The target was a PTS EIIB type-4 domain-containing protein from Anaerococcus.

Target sequence: MGEISLARIDSRLASGQLVKDWCEKYGLKKVIIANDRTAEDPIRIEVMDLTIPEEIESTYLKVSGVKDFLDKNEGAYFLLVETTCDLEKILDAGVSIKEVNVGIIHLSIGKKSLTELVAVDENDLRIFDKIKNQGAKIFIRTSVFDDEEKII

Starting minibinder sequence: SFEGLTERQVMEKVLRLAKALLRAMNLDDPELIEFIIDNQEDVAEYLRGYPSMKRVLRYLERIVKYGKKGDIEELEKVIEEIEEDLAEN

The two are predicted to dock like this:
Amino acid sequence: MGEISLARIDSRLASGQLVKDWCEKYGLKKVIIANDRTAEDPIRIEVMDLTIPEEIESTYLKVSGVKDFLDKNEGAYFLLVETTCDLEKILDAGVSIKEVNVGIIHLSIGKKSLTELVAVDENDLRIFDKIKNQGAKIFIRTSVFDDEEKII
Amino acid sequence: SFEGLTERQVMEKVLRLAKALLRAMNLDDPELIEFIIDNQEDVAEYLRGYPSMKRVLRYLERIVKYGKKGDIEELEKVIEEIEEDLAEN
């Protein structure tokens, strides 16, 4: 059974450099990109996958498919999701996650900025509390090279 | 990330990105076009840190330019130029 060592919430989802940097920091060689729009579009998959280092095993799934994939596949994974809601669905399916990185949440109607790159609404805050109450570390850090992280 | 790749290997990936952009433009899918251009700009920023990739970067900058303009004909010409470059080297 596979495990999620780190999950990241990022409104831009993934880039090859982001995947490389975070996987290196956590000693990970496998990434799950859980995003329905991406998983349903071979062109989006091809474009995203072109930039991911060849030594990192990439998997593209619908959000609802993450639990079943982990049940069937061994190893430690980096998980990327677009939104807090997508992460909540994965948690509700019974996936355990040790650490949650809040990378980027775009400003939109009804959201308030916490940092330059992270804006949240009441639903996002509820989900942050849910993650913390399950015993996961949750922190804001956009780049592995940022000087500091902000523990939530 | 393109770390450890030769100029030729990176050029091949840029060619695939250009072809993906052409497919998205032919589908007239503005959200997909924007997604691909954003990725291409990230690649371009990465390549700016590598003088050995200057030739690849020039092609990629043209690809981004013509993608933003919606200029399918000029994008097709860049694709052909890259294909000829790869065949010669």

All structures and effects on binding were computed with a model rather than measured.

The first design combined L17V, L27M, F35V and N39T and was predicted to bind far worse than the starting binder, which remained the template. Binder L17, F35 and N39 had all rested against target V47, with L17 also reaching L50 and F35 reaching R44 and M48, while L27 only grazed target I43. The variant could not be placed reliably. Shortening three side chains around one hydrophobic patch may have left it poorly covered.

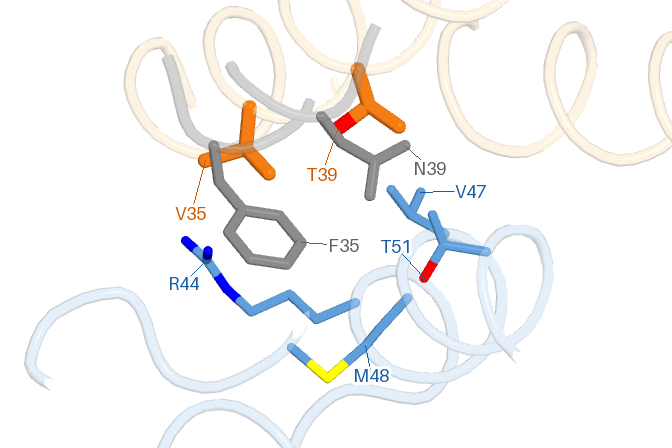
Binder N39T and F35V near target R44, V47, M48 and T51, with old side chains in gray, new ones in orange and target residues in blue. Here and below, any dashes link polar atoms that lie close in one sampled model; a bond that most other predictions lack is treated as absent in the text.

K13W, A20F, F35D and I36F together gave much worse predicted binding, with no dependable docking position. In the template, K13 hydrogen-bonded to the backbone of target L50, A20 lay at the edge of target I43 and V47, and F35 and I36 both touched V47. A carboxylate at 35 would suit that nonpolar surface poorly, and the three new aromatic rings may have crowded it.

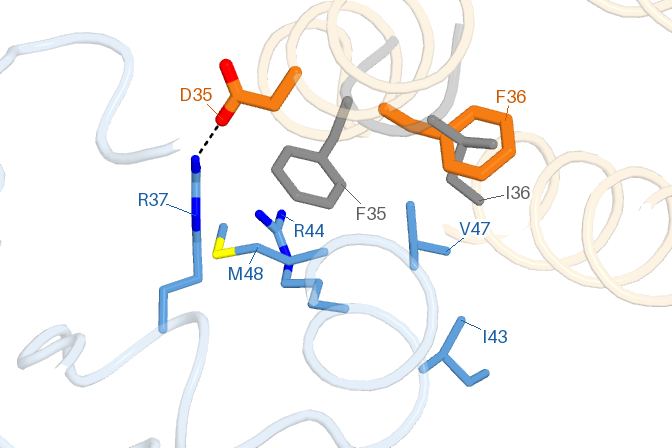
Binder F35D and I36F with target R37, I43, R44, V47 and M48.

A design carrying S1D, E3Q, K13Q and F35L was predicted to bind far worse, and its position on the target was uncertain. Binder S1 had formed a backbone hydrogen bond with target T51, and E3 a salt bridge with target K20. Glutamine could not preserve that charge pair, and leucine lacked the broad ring of F35, but neither change was isolated.

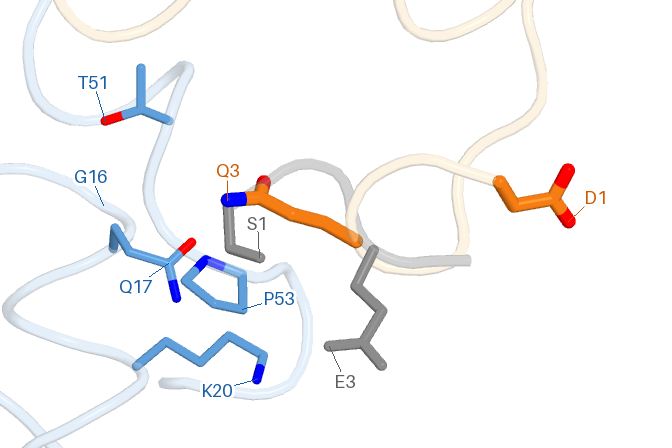
Binder E3Q and S1D, laid onto the template's pose, near target Q17, K20, T51 and P53.

With P30E and N39K, the binder was predicted to bind better, and this design became the template. Position 30 made no stable target contact before or after. K39, in the binder's second helix, kept the asparagine's packing on target V47 and added hydrogen bonds to the backbone of target R12 and A14. Lysine suits such a site because its long hydrocarbon stem can lie on a nonpolar surface while its amine reaches backbone carbonyls. Binder D38 also gained a salt bridge with target R12. The contacts pointed to N39K as the likelier contributor.

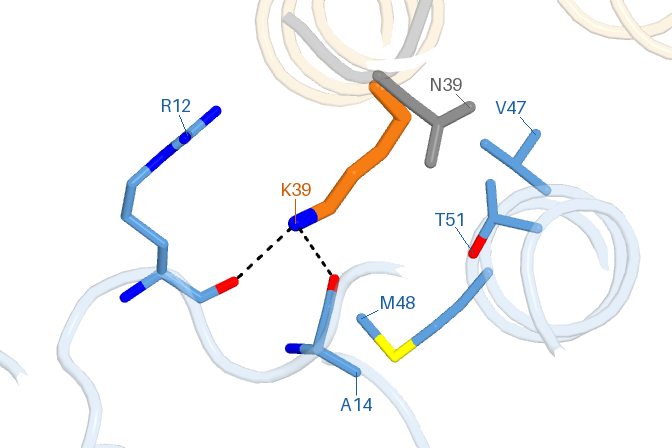
Binder N39K with target R12, A14, V47, M48 and T51.

Predicted binding was far worse after S1T, F2M, D38P and V43L. Binder S1 had touched target Q17 and P53 and bonded to the T51 backbone, while F2 and V43 had only brushed the target. None of the four new residues held a lasting contact, and the salt bridges from both D38 and D42 to target R12 disappeared. Besides removing a charge, proline at 38 may have distorted the second helix.

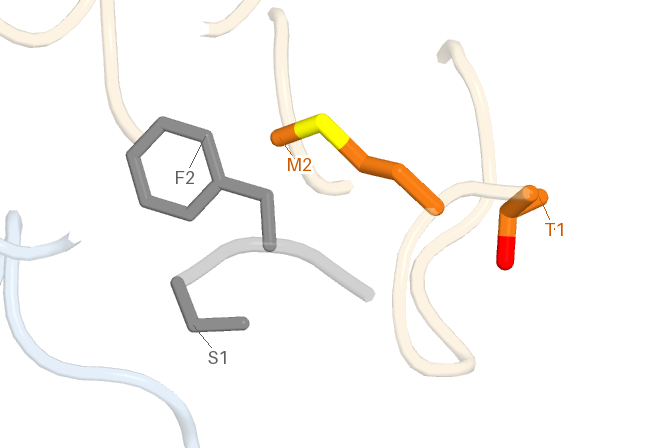
Binder S1T and F2M, with the old binder laid onto the new pose and no target residue close enough to be drawn.

The pair A20Y and F35I was predicted to bind much worse than the template, and no credible complex emerged. Tyrosine may have been too large for the space between the first helix and target I43 and V47, where alanine had made only light contact. The branched isoleucine may also have failed to span target R44, V47 and M48 as F35 had.

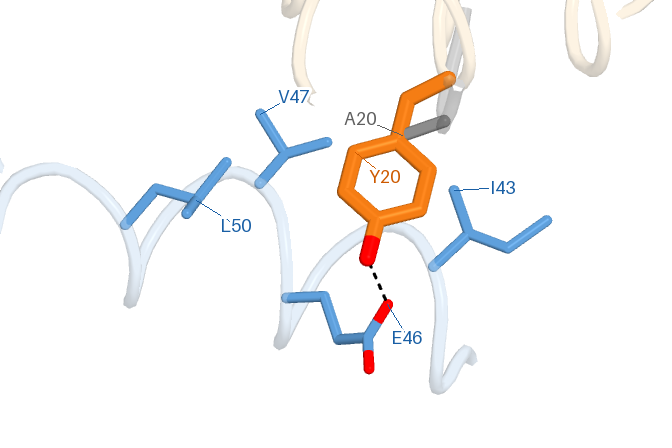
Binder A20Y with target I43, E46, V47 and L50.

Next came V10A, R16G, L32T and Y46F, which were predicted to bind better as a set and were all carried forward. T32 retained the leucine's packing against target I43 and R44 and added hydrogen bonds to D41 and R44, a plausible benefit of placing a hydroxyl where nonpolar and charged residues meet. Binder F46 settled against target Q17, which the tyrosine had only skimmed, and position 10 remained out of contact.

The gain came despite two apparent costs. R16G gave up a salt bridge with target E46 and most of its contact with L50, and binder D29 now lay near the similarly charged target D41.

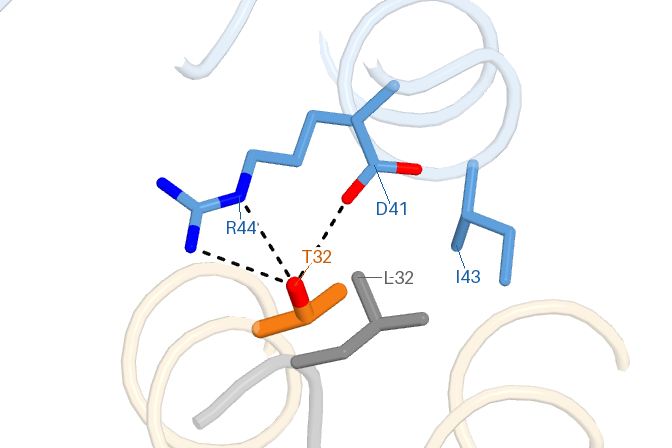
Binder L32T with target D41, I43 and R44.

Adding E3A, E31G, I36T and Q40M gave a design that was predicted to bind better and replaced the template. Binder A3 still touched target K20, T36 still touched target V47, and position 40 had no consistent contact either way. G31 exchanged the glutamate's salt bridge with target R37 for a hydrogen bond from its own backbone to target R44, while binder K39 came close to the positive charge of target R12. Smaller side chains may have let the helix seat more closely, but the contacts did not clearly explain the gain.

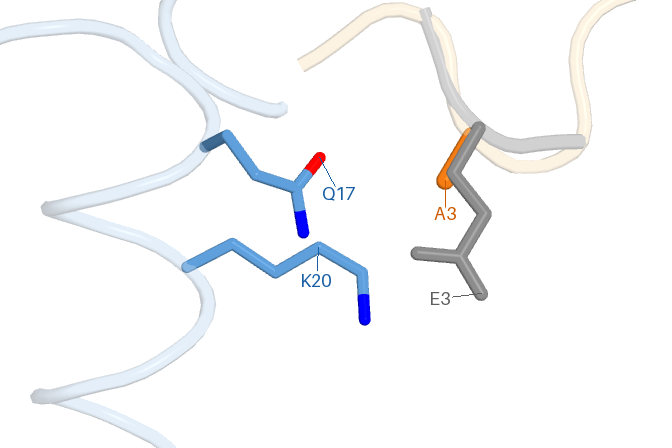
Binder E3A with target Q17 and K20.

The combination of S1G, K13E, L17Y and D42S was predicted to bind far worse. In the template, binder K13 now paired with target E54, and reversing its charge removed that salt bridge. S42 kept only a hydrogen bond to target R12 in place of the aspartate's salt bridge and its contact with S15. G1 bonded to the backbone of target L50 and I52 rather than T51, and lacked the serine's hydrogen bond to Q17. Y17 packed on target V47 and L50 as leucine had, so the lost polar contacts were the more evident explanation.

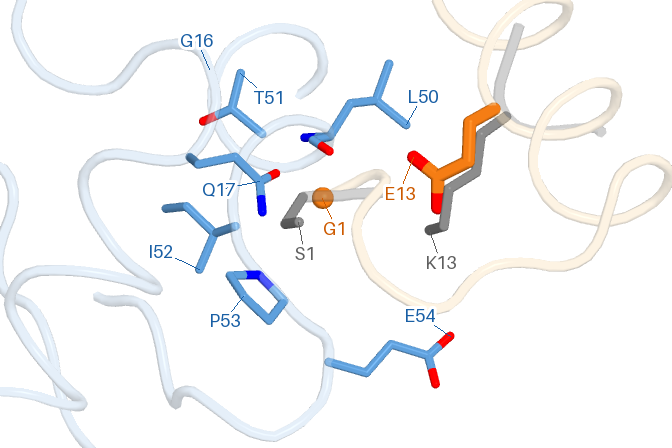
Binder S1G and K13E with target Q17, L50, T51, I52, P53 and E54.

E30P, G31D, T32S and K39R produced a design that was predicted to bind worse. R39 stayed on target V47 and near the charge of R12, but lost the lysine's backbone hydrogen bonds to R12 and A14. S32, lacking threonine's methyl group, kept the bond to target D41 but lost its contacts with I43 and R44. D31 formed a salt bridge with target R37 in place of the backbone bond to R44, and P30 made no regular contact. Preserving charge or a hydroxyl was apparently insufficient without the matching shape.

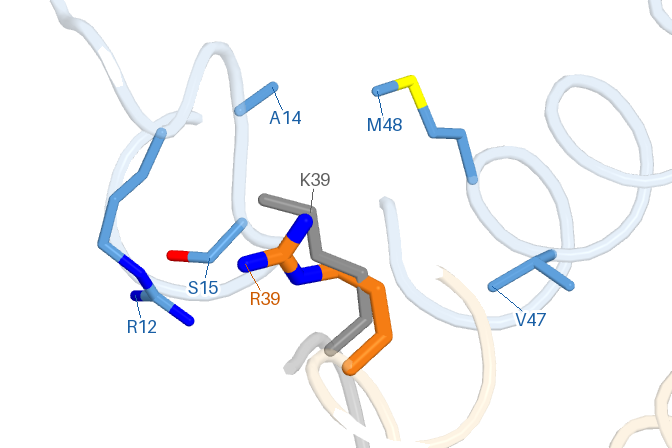
Binder K39R with target R12, A14, S15, V47 and M48.

For G31W with F35Y, the prediction was much worse binding. Y35 contacted the same target residues as phenylalanine, R44, V47 and M48, and W31 lay against target R37 and R44 but lost the backbone hydrogen bond. Farther away, binder S1 let go of target Q17 and K20, and binder D42 left target S15, although K13 regained a bond to the target L50 backbone. The added bulk may have nudged the binder out of its fit.

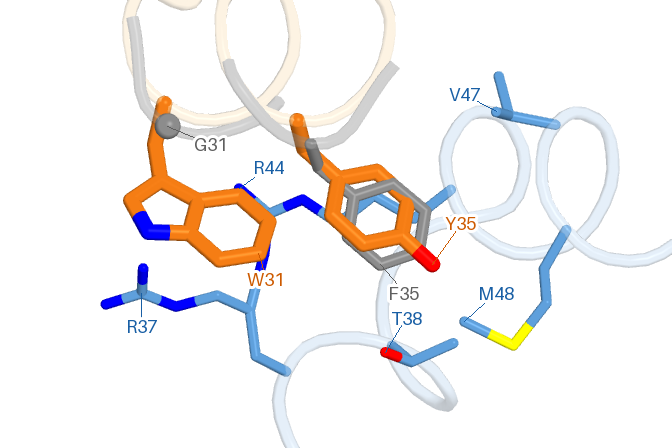
Binder F35Y and G31W with target R37, T38, R44, V47 and M48.

T32L, K39N and F46Y restored three starting residues alongside D42E, and the result was predicted to bind far worse than the template. L32 and N39 kept their packing but lost the hydrogen bonds to target D41 and R44 and to the target R12 and A14 backbone, respectively. Y46 no longer held against target Q17. The longer E42 bonded to target S15 instead of pairing with R12. These losses were consistent with the earlier gains having depended partly on positions 32, 39 and 46.

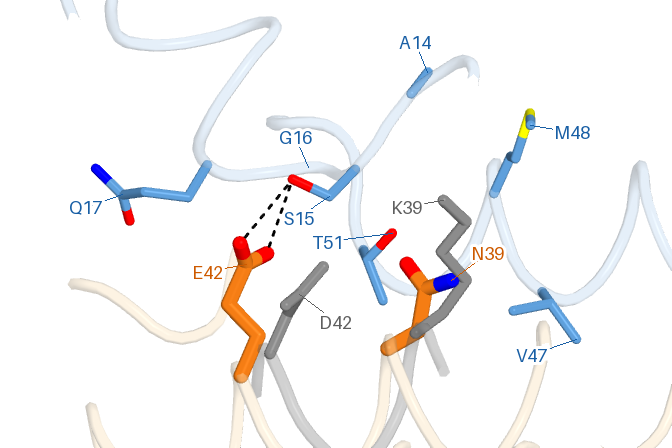
Binder K39N and D42E with target A14, S15, Q17, V47 and T51.

A design with K13Y, A20I, D42N and F46Y was predicted to bind far worse and had no well-defined placement. It removed the binder charges that had paired with target E54 and R12, and added a hydroxyl to the ring that had rested on target Q17. It also enlarged position 20, again raising the possibility of crowding against target I43 and V47.

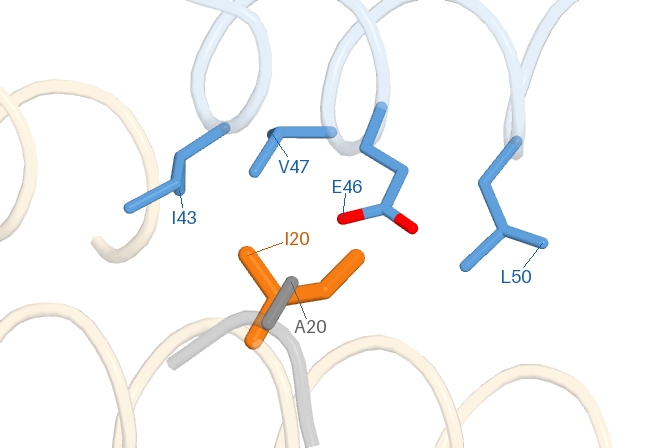
Binder A20I with target I43, E46, V47 and L50.

Much worse binding was predicted for L17H, A20R, D29E and K39I, for which the model found no convincing arrangement. Histidine and arginine brought polar groups to the hydrophobic surface around target V47, and isoleucine could not supply the side-chain hydrogen bonds of K39. D29E retained the negative charge that had been near target D41.

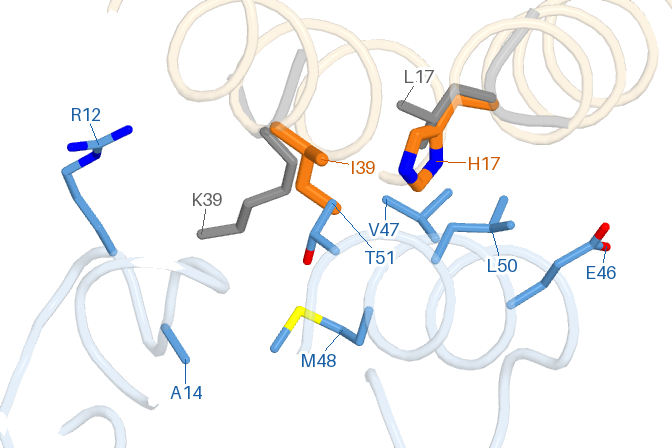
Binder K39I and L17H, laid onto the template's pose, with target R12, A14, V47, L50 and T51.

When A3W was paired with T32E, the binder was predicted to bind far worse, and it shifted on the target. W3 contacted target I52, P53 and E54 instead of K20. E32 formed salt bridges with target R37 and R44 but lost the threonine's contacts with D41 and I43. Binder K13 and R23 found new partners in target E46 and D41, respectively, while S1 lost its hold on target Q17, K20 and T51. The new charge pairs apparently did not make up for the original fit.

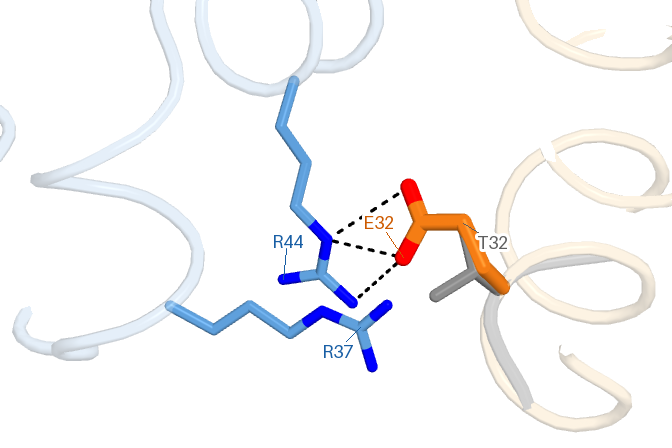
Binder T32E with target R37 and R44, with the old binder laid onto the new pose.

A3Y, K13W, D38I and K39W were together predicted to bind much worse, leaving the binding position unresolved. Large, uncharged side chains replaced the small residue beside target K20, the salt-bridge partners of target E54 and R12, and the lysine bonded to the target R12 and A14 backbone. Both crowding and the loss of polar contacts could have contributed.

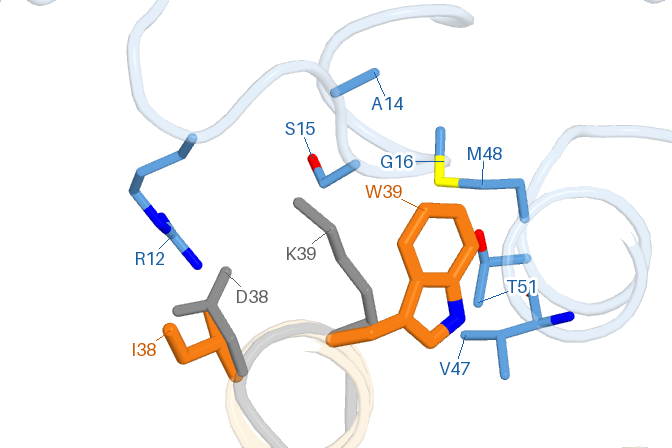
Binder K39W and D38I, laid onto the template's pose, with target R12, A14, S15, V47 and M48.

The best design carried E3A, V10A, R16G, P30E, E31G, L32T, I36T, N39K, Q40M and Y46F. It was predicted to bind far better than the starting binder, with a confidently modelled interface.

Final sequence: SFAGLTERQAMEKVLGLAKALLRAMNLDDEGTIEFTIDKMEDVAEFLRGYPSMKRVLRYLERIVKYGKKGDIEELEKVIEEIEEDLAEN

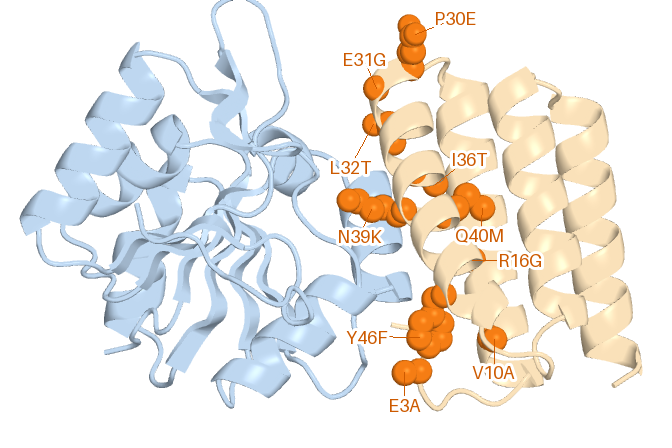
The final complex, with the target in pale blue, the binder in pale orange and the side chains that differ from the start as orange spheres.

Because substitutions were always made in groups, the preferences at individual positions remained inferences. The predictions favored a closely fitted hydrophobic core on target I43, V47, M48 and L50, supplied by binder L17, A24, F35 and T36. Every design that replaced L17 or F35, or enlarged A20, was predicted to bind far worse.

Around that core, the predictions favored polar side chains of the right reach: threonine at 32 for target D41 and R44, lysine at 39 for the target R12 and A14 backbone, and aspartates at 38 and 42 for the R12 side chain. Binder K13 and R23 supplied positive partners for target E54 and E46. At the edges, the favored residues were serine at 1 for target Q17 and the T51 backbone, phenylalanine at 46 against target Q17, and glycine at 31, whose backbone bonded to target R44. The changes to avoid were bulk at binder positions 3, 20 and 31, loss of charge at 13, 38 and 42, and new salt bridges gained at the expense of the existing packing and hydrogen bonds.